# Side-chain variants of a minibinder against a Burkholderia cytoplasmic protein

Target, a cytoplasmic protein from Burkholderia: MIADKQVASALNDMILQMGADLDRSLLTVQASCPESEFVAYREFVSQVMSTMLTDFMNPLYARHPDLKPPELT

Starting minibinder, 82 residues: SEKGKTWIAAYKVMEAFEKLIEGKITLEETKKAIETVKDDVFVLDIVRNIAKKVIEAVKGDETNYKNMEELLKVTEELIAQN

Backbone model:
Amino acid sequence: MIADKQVASALNDMILQMGADLDRSLLTVQASCPESEFVAYREFVSQVMSTMLTDFMNPLYARHPDLKPPELT
Amino acid sequence: SEKGKTWIAAYKVMEAFEKLIEGKITLEETKKAIETVKDDVFVLDIVRNIAKKVIEAVKGDETNYKNMEELLKVTEELIAQN
Repeated sequence: MIADKQVASALNDMILQMGADLDRSLLTVQASCPESEFVAYREFVSQVMSTMLTDFMNPLYARHPDLKPPELT
Repeated sequence: SEKGKTWIAAYKVMEAFEKLIEGKITLEETKKAIETVKDDVFVLDIVRNIAKKVIEAVKGDETNYKNMEELLKVTEELIAQN
């Protein structure tokens, strides 16, 4: 996954923020939308986040172990 | 911090799956990792999707395949309990 350390670091920051934003969006939908819409949205988000973890974050941290933030541990 | 708690929880379970496949921890230790998130359906749903991906990745390794199928079953049972 991405060899250039500075680029990898920038993408890592973006991915972590995307996860936080998705988490927050679930709270908004849960508070403001019918249960059926929340459940469907949660399923969509869970699929997206699983792919981000397996297909990007995990390979990125394998290549750049020092980019893995202490907050994840 | 509350920021990224979903990331933290899901990532730790994914790491447990990897350690299991590498032979570094036992199936029971991996089940305990899943149990730490038993009350969070959203994290469990992420874990379920990860387990499905890992099952496909280890299909040629009978021991790891059977262990990962068991972990998927545990995850699905916990989802049903919520």

The site is mostly helical. Binder helix 1 sets W7, Y11 and M14 along a hydrophobic surface that includes target L16, M49, M52, L53, M57 and Y61. Binder helix 3 lays F42, I46, I50 and K53 along the target helix running from R42 to T54. Target D23, N58 and K68 provide polar partners.

All structures and binding effects here are computed, not measured, and may be mistaken. Each trial makes one or more swaps in the reference, the best binder so far, which is initially the starting design.

## The hydrophobic surface and its borders

Trial 1. With I8M/Y11Q, the binder's predicted hold on the target loosens. Binder M8 meets target E71 and L72 as the isoleucine does, but Q11 keeps only target K68, giving up the tyrosine's contacts with L53 and Y61. Lost aromatic packing is a plausible cause, although this trial cannot separate the swaps.

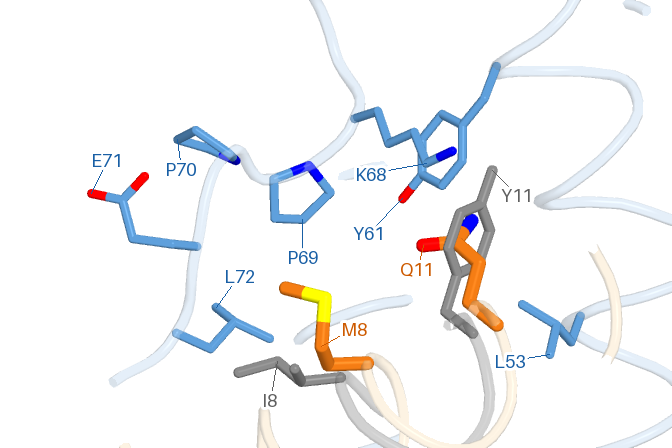
Y11Q and I8M near target L53, Y61, K68, E71 and L72, with old side chains gray, new ones orange and target residues blue. These views use one predicted model apiece and draw its polar contacts as dashes; the discussion ignores those that don't recur across predictions.

Trial 2. Given W7Y/K53N, the variant is expected to fall short of the reference in binding. Binder W7 lies against target L16, G19, M49, M52, L53 and M57 and hydrogen-bonds to the L16 backbone, whereas Y7 reaches only L16, M57 and L72. Binder N53 loses the lysine's hydrogen bond to target T51 and merely grazes S50 and T54. Either smaller side chain could account for the decline.

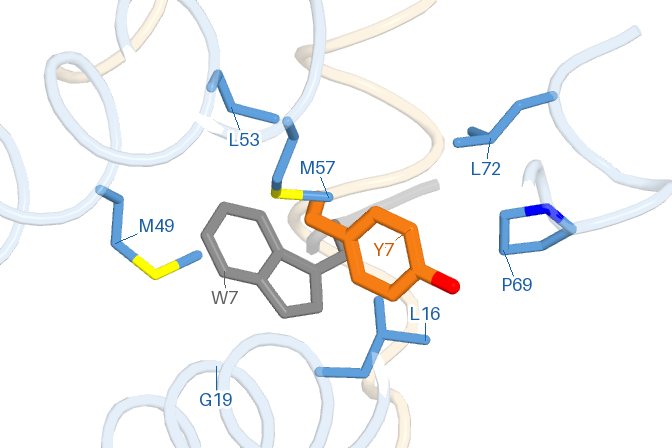
W7Y with target L16, G19, M49, L53, M57 and L72.

Trial 3. The T6D variant is predicted to keep roughly the affinity of the reference and is not retained. Binder T6 hydrogen-bonds to target D23 and touches M49; aspartate instead brings a like charge close to D23. New bonds, from the binder G4 backbone to target D23 and from binder K53 to target D55, may offset the repulsion.

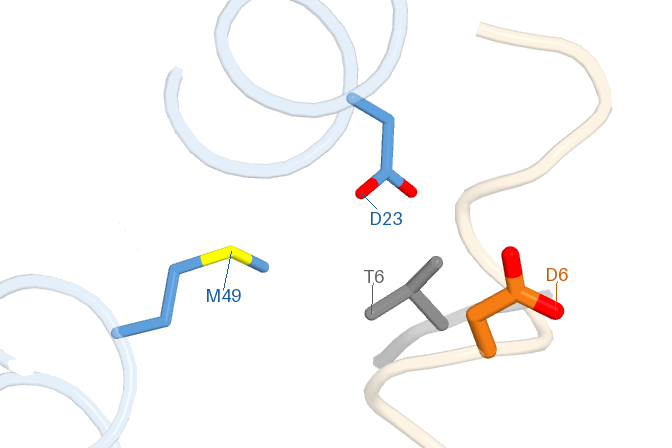
T6D beside target D23 and M49.

Trial 4. With I46H, the modelled grip on the target loosens sharply. Binder I46 rests on target S46, M49 and S50, while the histidine variant cannot be placed reliably. A polar ring probably suits this spot poorly, but no dependable contacts confirm it.

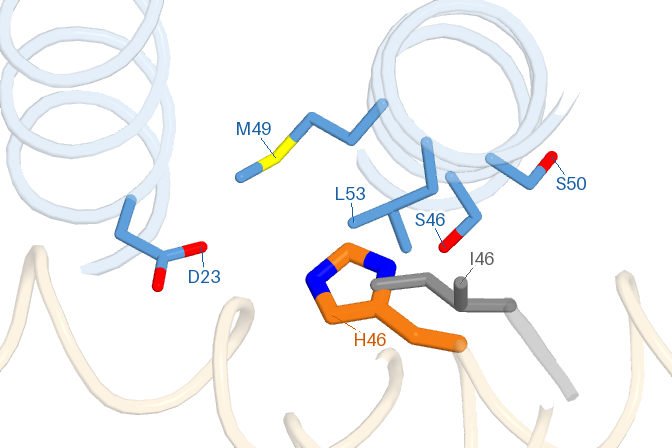
I46H with target S46, M49 and S50.

Trial 5. Given Y11Q alone, the variant is expected to bind less well than the reference. Binder Q11 still touches target Y61 and K68 but no longer L53, and binder M14, I50 and K53 also lose some packing. The swap is thus unfavorable without I8M, likely because glutamine covers a hydrophobic surface less well than a ring.

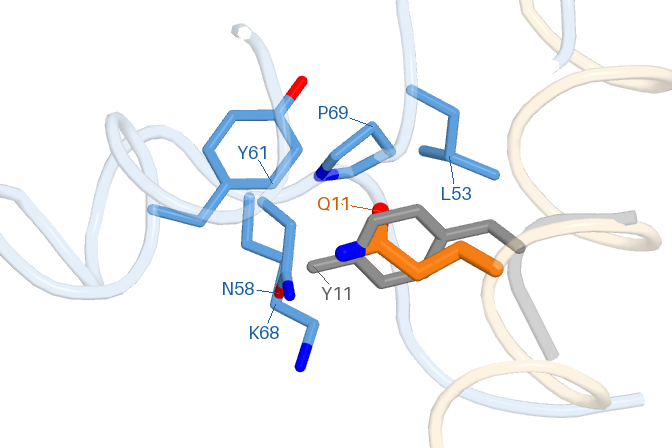
Y11Q with target L53, Y61 and K68.

## The target helix around S46, S50 and T54

Trial 6. The K12S/N49T variant is predicted to lose affinity. Binder position 12 has no lasting target contact in either form. Binder N49 hydrogen-bonds to target S46, whereas T49 bonds to Q47 and leans on S50, and packing thins at binder D45, I46 and I50. These changes point toward N49T without isolating it.

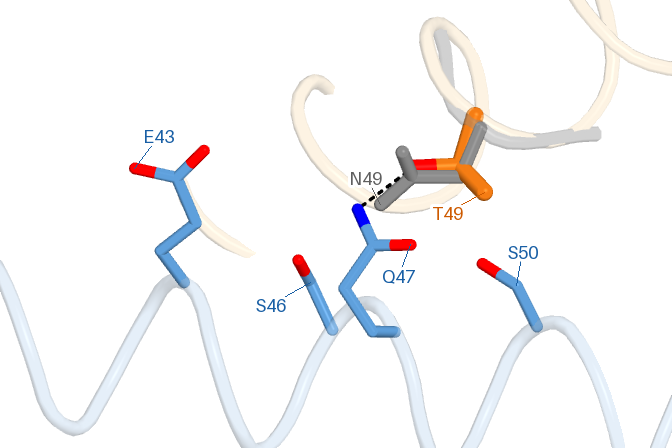
N49T among target S46, Q47 and S50.

Trial 7. With V41H/I50H, the computed hold becomes much weaker. Binder H41 stays against target R42, like the valine. Binder H50 gains a hydrogen bond to target T54 but lacks the isoleucine's contact with S50, and binder M14, N49 and K53 lose packing too. The new bond apparently does not repay these losses, though either swap may contribute.

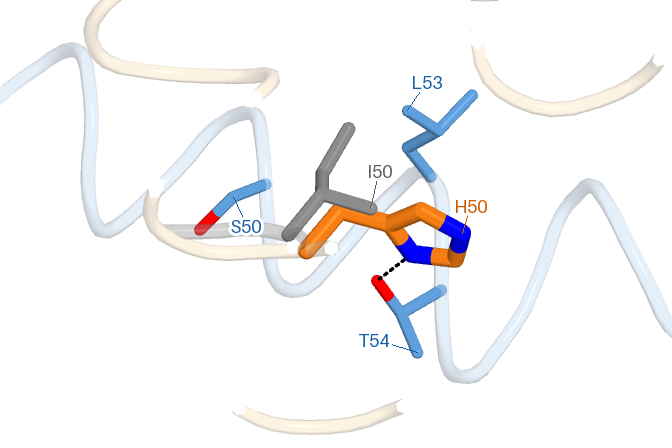
I50H with target S50, L53 and T54.

Trial 8. Given I50K/K53F, the variant is expected to fall far short of the reference in binding. Binder I50 and K53 both lie on target S50 and T54, and the lysine hydrogen-bonds to T51. The variant has no trustworthy placement, so a penalty for burying charge at binder position 50 remains conjecture.

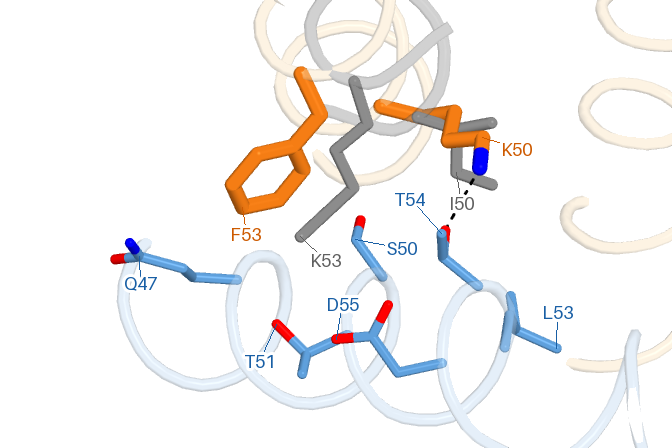
K53F and I50K near target S50, T51, T54 and D55.

Trial 9. The W7Y/I50N variant is predicted to lose a great deal of affinity. Binder Y7 keeps much of the tryptophan's packing but loses target M52 and the bond to the L16 backbone. Binder N50 exchanges nonpolar contact with target S50 and T54 for hydrogen bonds. Histidine, lysine and asparagine at binder position 50 all accompany large losses, suggesting a need for hydrophobic bulk, although none is tested alone.

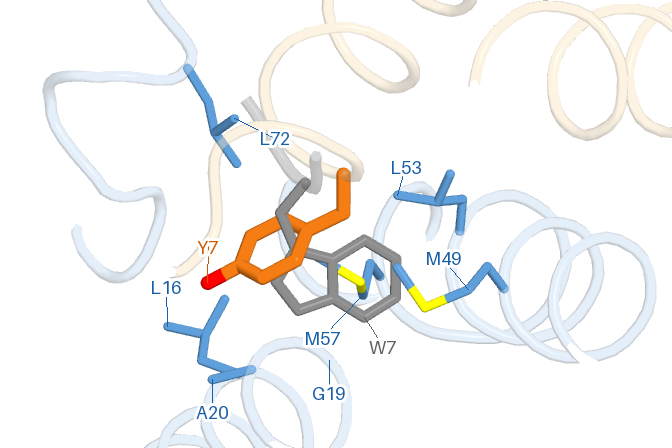
W7Y with target L16, G19, M49, L53 and M57.

Trial 10. With I8Y/I46S, the binder's hold is predicted to slacken. Binder Y8 adds target L16 and P69 to the existing E71 and L72 contacts. Binder S46, however, loses target M49 and only brushes target S46 and S50. Despite some gains elsewhere, serine may leave the isoleucine's space underfilled; the tyrosine's own effect is unresolved.

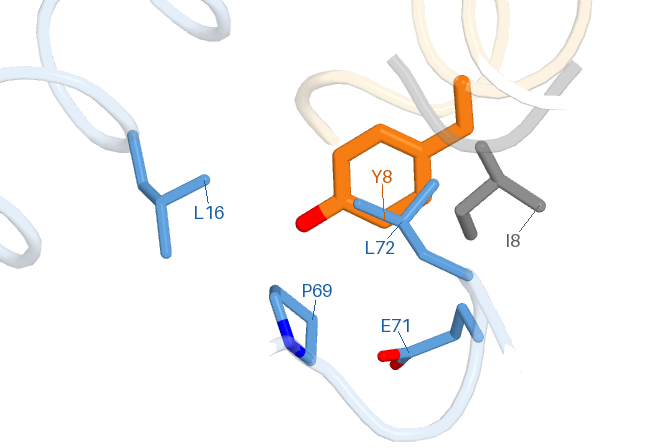
I8Y with target L16, P69, E71 and L72.

## The surfaces around target R42 and L53

Trial 11. Given K12S/F42Y, the variant is expected to surpass the reference in binding, and both swaps are carried forward. Binder Y42 keeps the phenylalanine's contacts with target L26, R42 and V45, relinquishes S46 and M49, and hydrogen-bonds to D23. Binder position 12 still makes no stable contact. The likelier source of the gain is therefore the tyrosine, whose hydroxyl suits a carboxylate beside a nonpolar patch, but it is not tested separately.

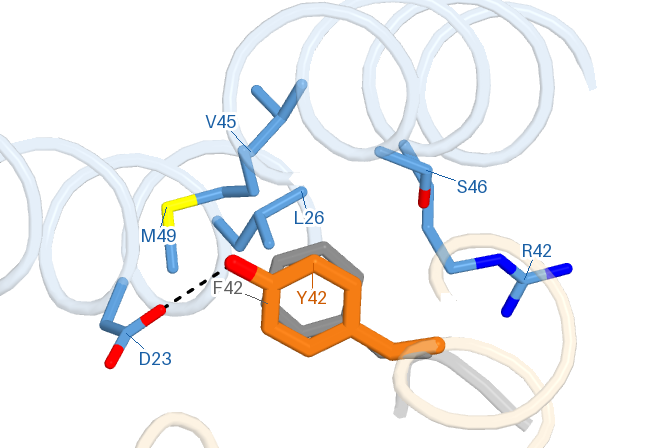
F42Y among target D23, L26, R42 and V45.

Trial 12. The W7L variant is computed to have about the same affinity as the new reference, which stays in place. Binder L7 touches target G19, M49, M52, L53 and M57, just as tryptophan does in this background. An aliphatic side chain seems sufficient for this methionine-rich pocket.

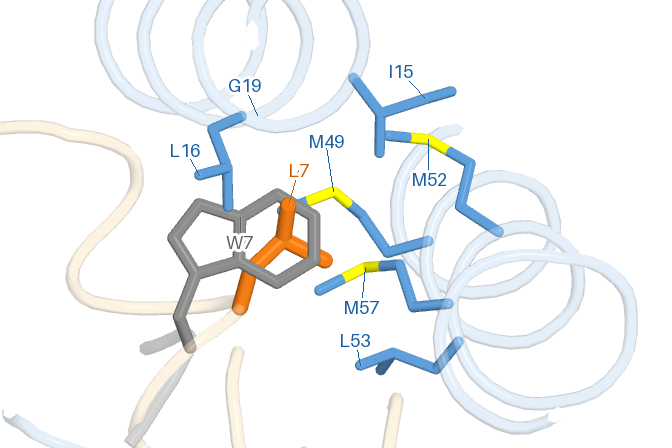
W7L with target G19, M49, M52, L53 and M57.

Trial 13. With M14H, the predicted hold weakens. Binder M14 spans target L53, T54 and N58; histidine keeps L53 and hydrogen-bonds to N58 but loses T54. The flexible methionine probably follows this surface better than a rigid polar ring.

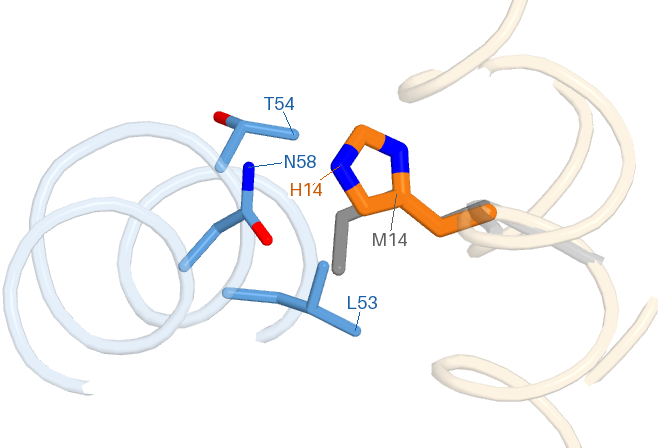
M14H beside target L53, T54 and N58.

Trial 14. Given D45L, the variant is expected to bind better than the reference, and replaces it. Binder D45 touches target S46, whereas L45 lies against target R42. Binder W7 also recovers its packing and backbone hydrogen bond with target L16. Leucine may suit the arginine's aliphatic stem, and removing a carboxylate may lower the cost of shedding water.

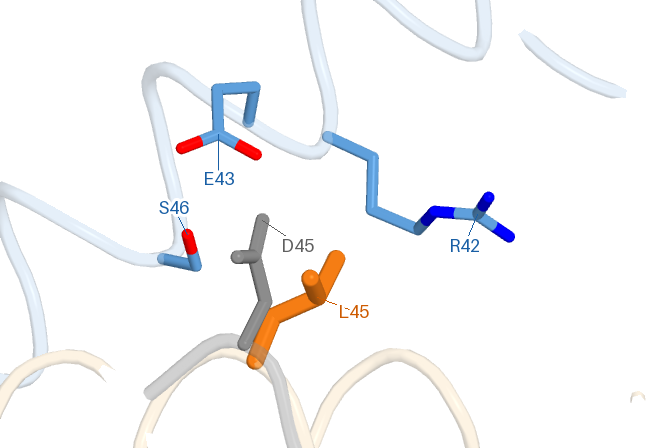
D45L with target R42, E43 and S46.

## The region around target L16 and M49

Trial 15. The W7L/E18L variant is predicted to gain affinity and becomes the reference. Binder L7 preserves the tryptophan's packing without its hydrogen bond. The target L16 backbone now bonds to the binder G4 backbone, and binder K3 settles against target L16 and Q17. Binder L18 gives up the glutamate's hydrogen bond to target N58 and scarcely reaches it. Since W7L alone is neutral in an earlier background, E18L or the combination may be responsible, but the contacts of L18 do not explain a gain.

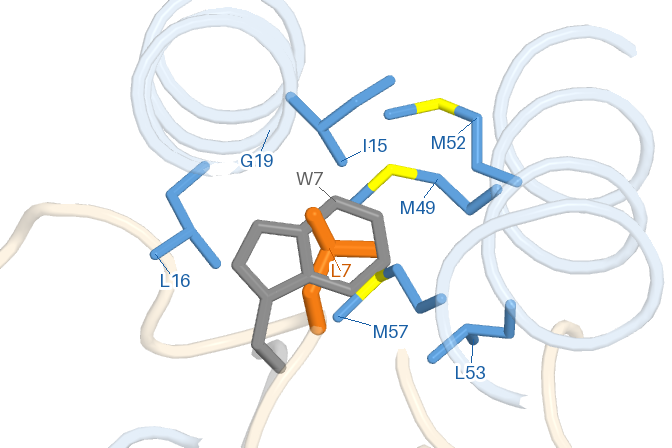
W7L among target L16, G19, M49, M52, L53 and M57.

Trial 16. With I46V/E76L, the modelled hold is essentially unchanged, and neither swap is kept. Binder V46 retains the isoleucine's contacts with target S46, M49 and S50, while binder position 76, in helix 4, has no persistent contact before or after. Unlike histidine or serine, valine is branched and nonpolar, which may be what this spot requires.

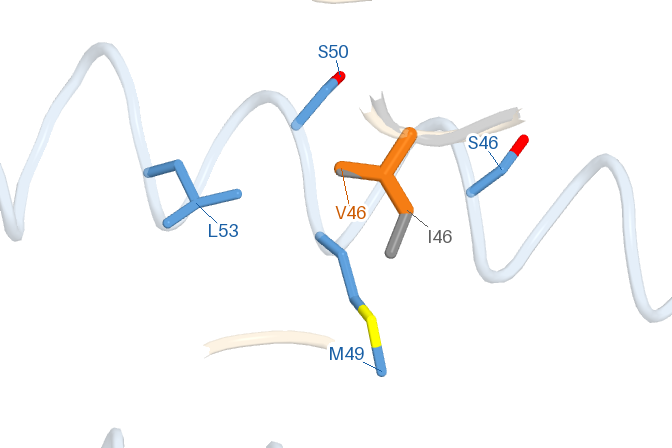
I46V with target S46, M49 and S50.

Trial 17. Given K3R, the variant is expected to roughly equal the reference in binding and is not adopted. Binder K3 touches target D13, L16 and Q17; arginine keeps the latter two and forms a salt bridge with D13. An ion pair made from a loop may add little in competition with water.

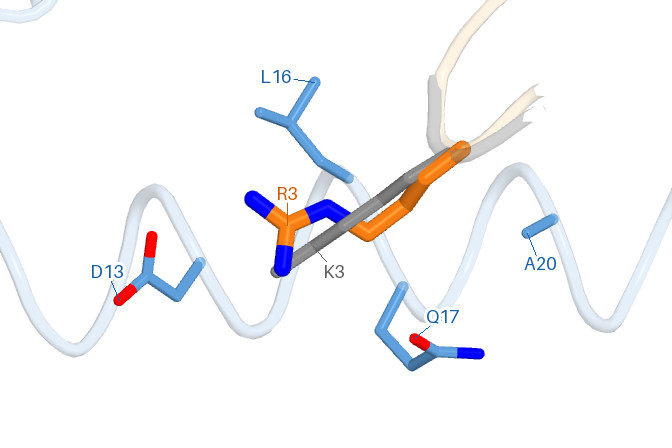
K3R near target D13, L16 and Q17.

## The interface as a whole

The best design is that of trial 15, which carries W7L/K12S/E18L/F42Y/D45L and is predicted to bind far better than the start.

Its sequence: SEKGKTLIAAYSVMEAFLKLIEGKITLEETKKAIETVKDDVYVLLIVRNIAKKVIEAVKGDETNYKNMEELLKVTEELIAQN

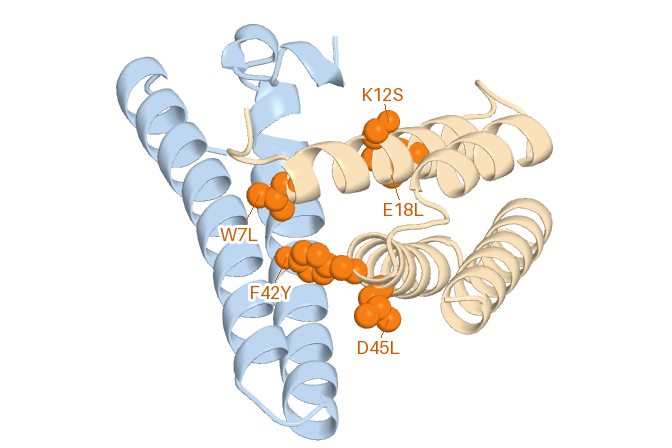
The final complex, with the target pale blue, the binder pale orange and side chains that differ from the start as orange spheres.

On binder helix 1, the predictions favor hydrophobic coverage of the surface around target L53 and M57: leucine or tryptophan at position 7, tyrosine at 11 and methionine at 14. On binder helix 3, they favor isoleucine or valine at 46 and leucine at 45, against target R42. Paired swaps also support isoleucine at binder position 50 and tyrosine at 42, where the ring packs while its hydroxyl reaches target D23. Polar contacts border this core, including salt bridges from binder E15 to target K68 and from binder R48 to target E43, though neither residue is varied.

The predictions disfavor glutamine at binder position 11 and histidine at 14 or 46. With less certainty, because the swaps come in pairs, they also disfavor tyrosine at 7, serine at 46, threonine at 49 and polar or charged residues at 50. Overall, they favor adding a hydrogen bond only where the main nonpolar packing survives.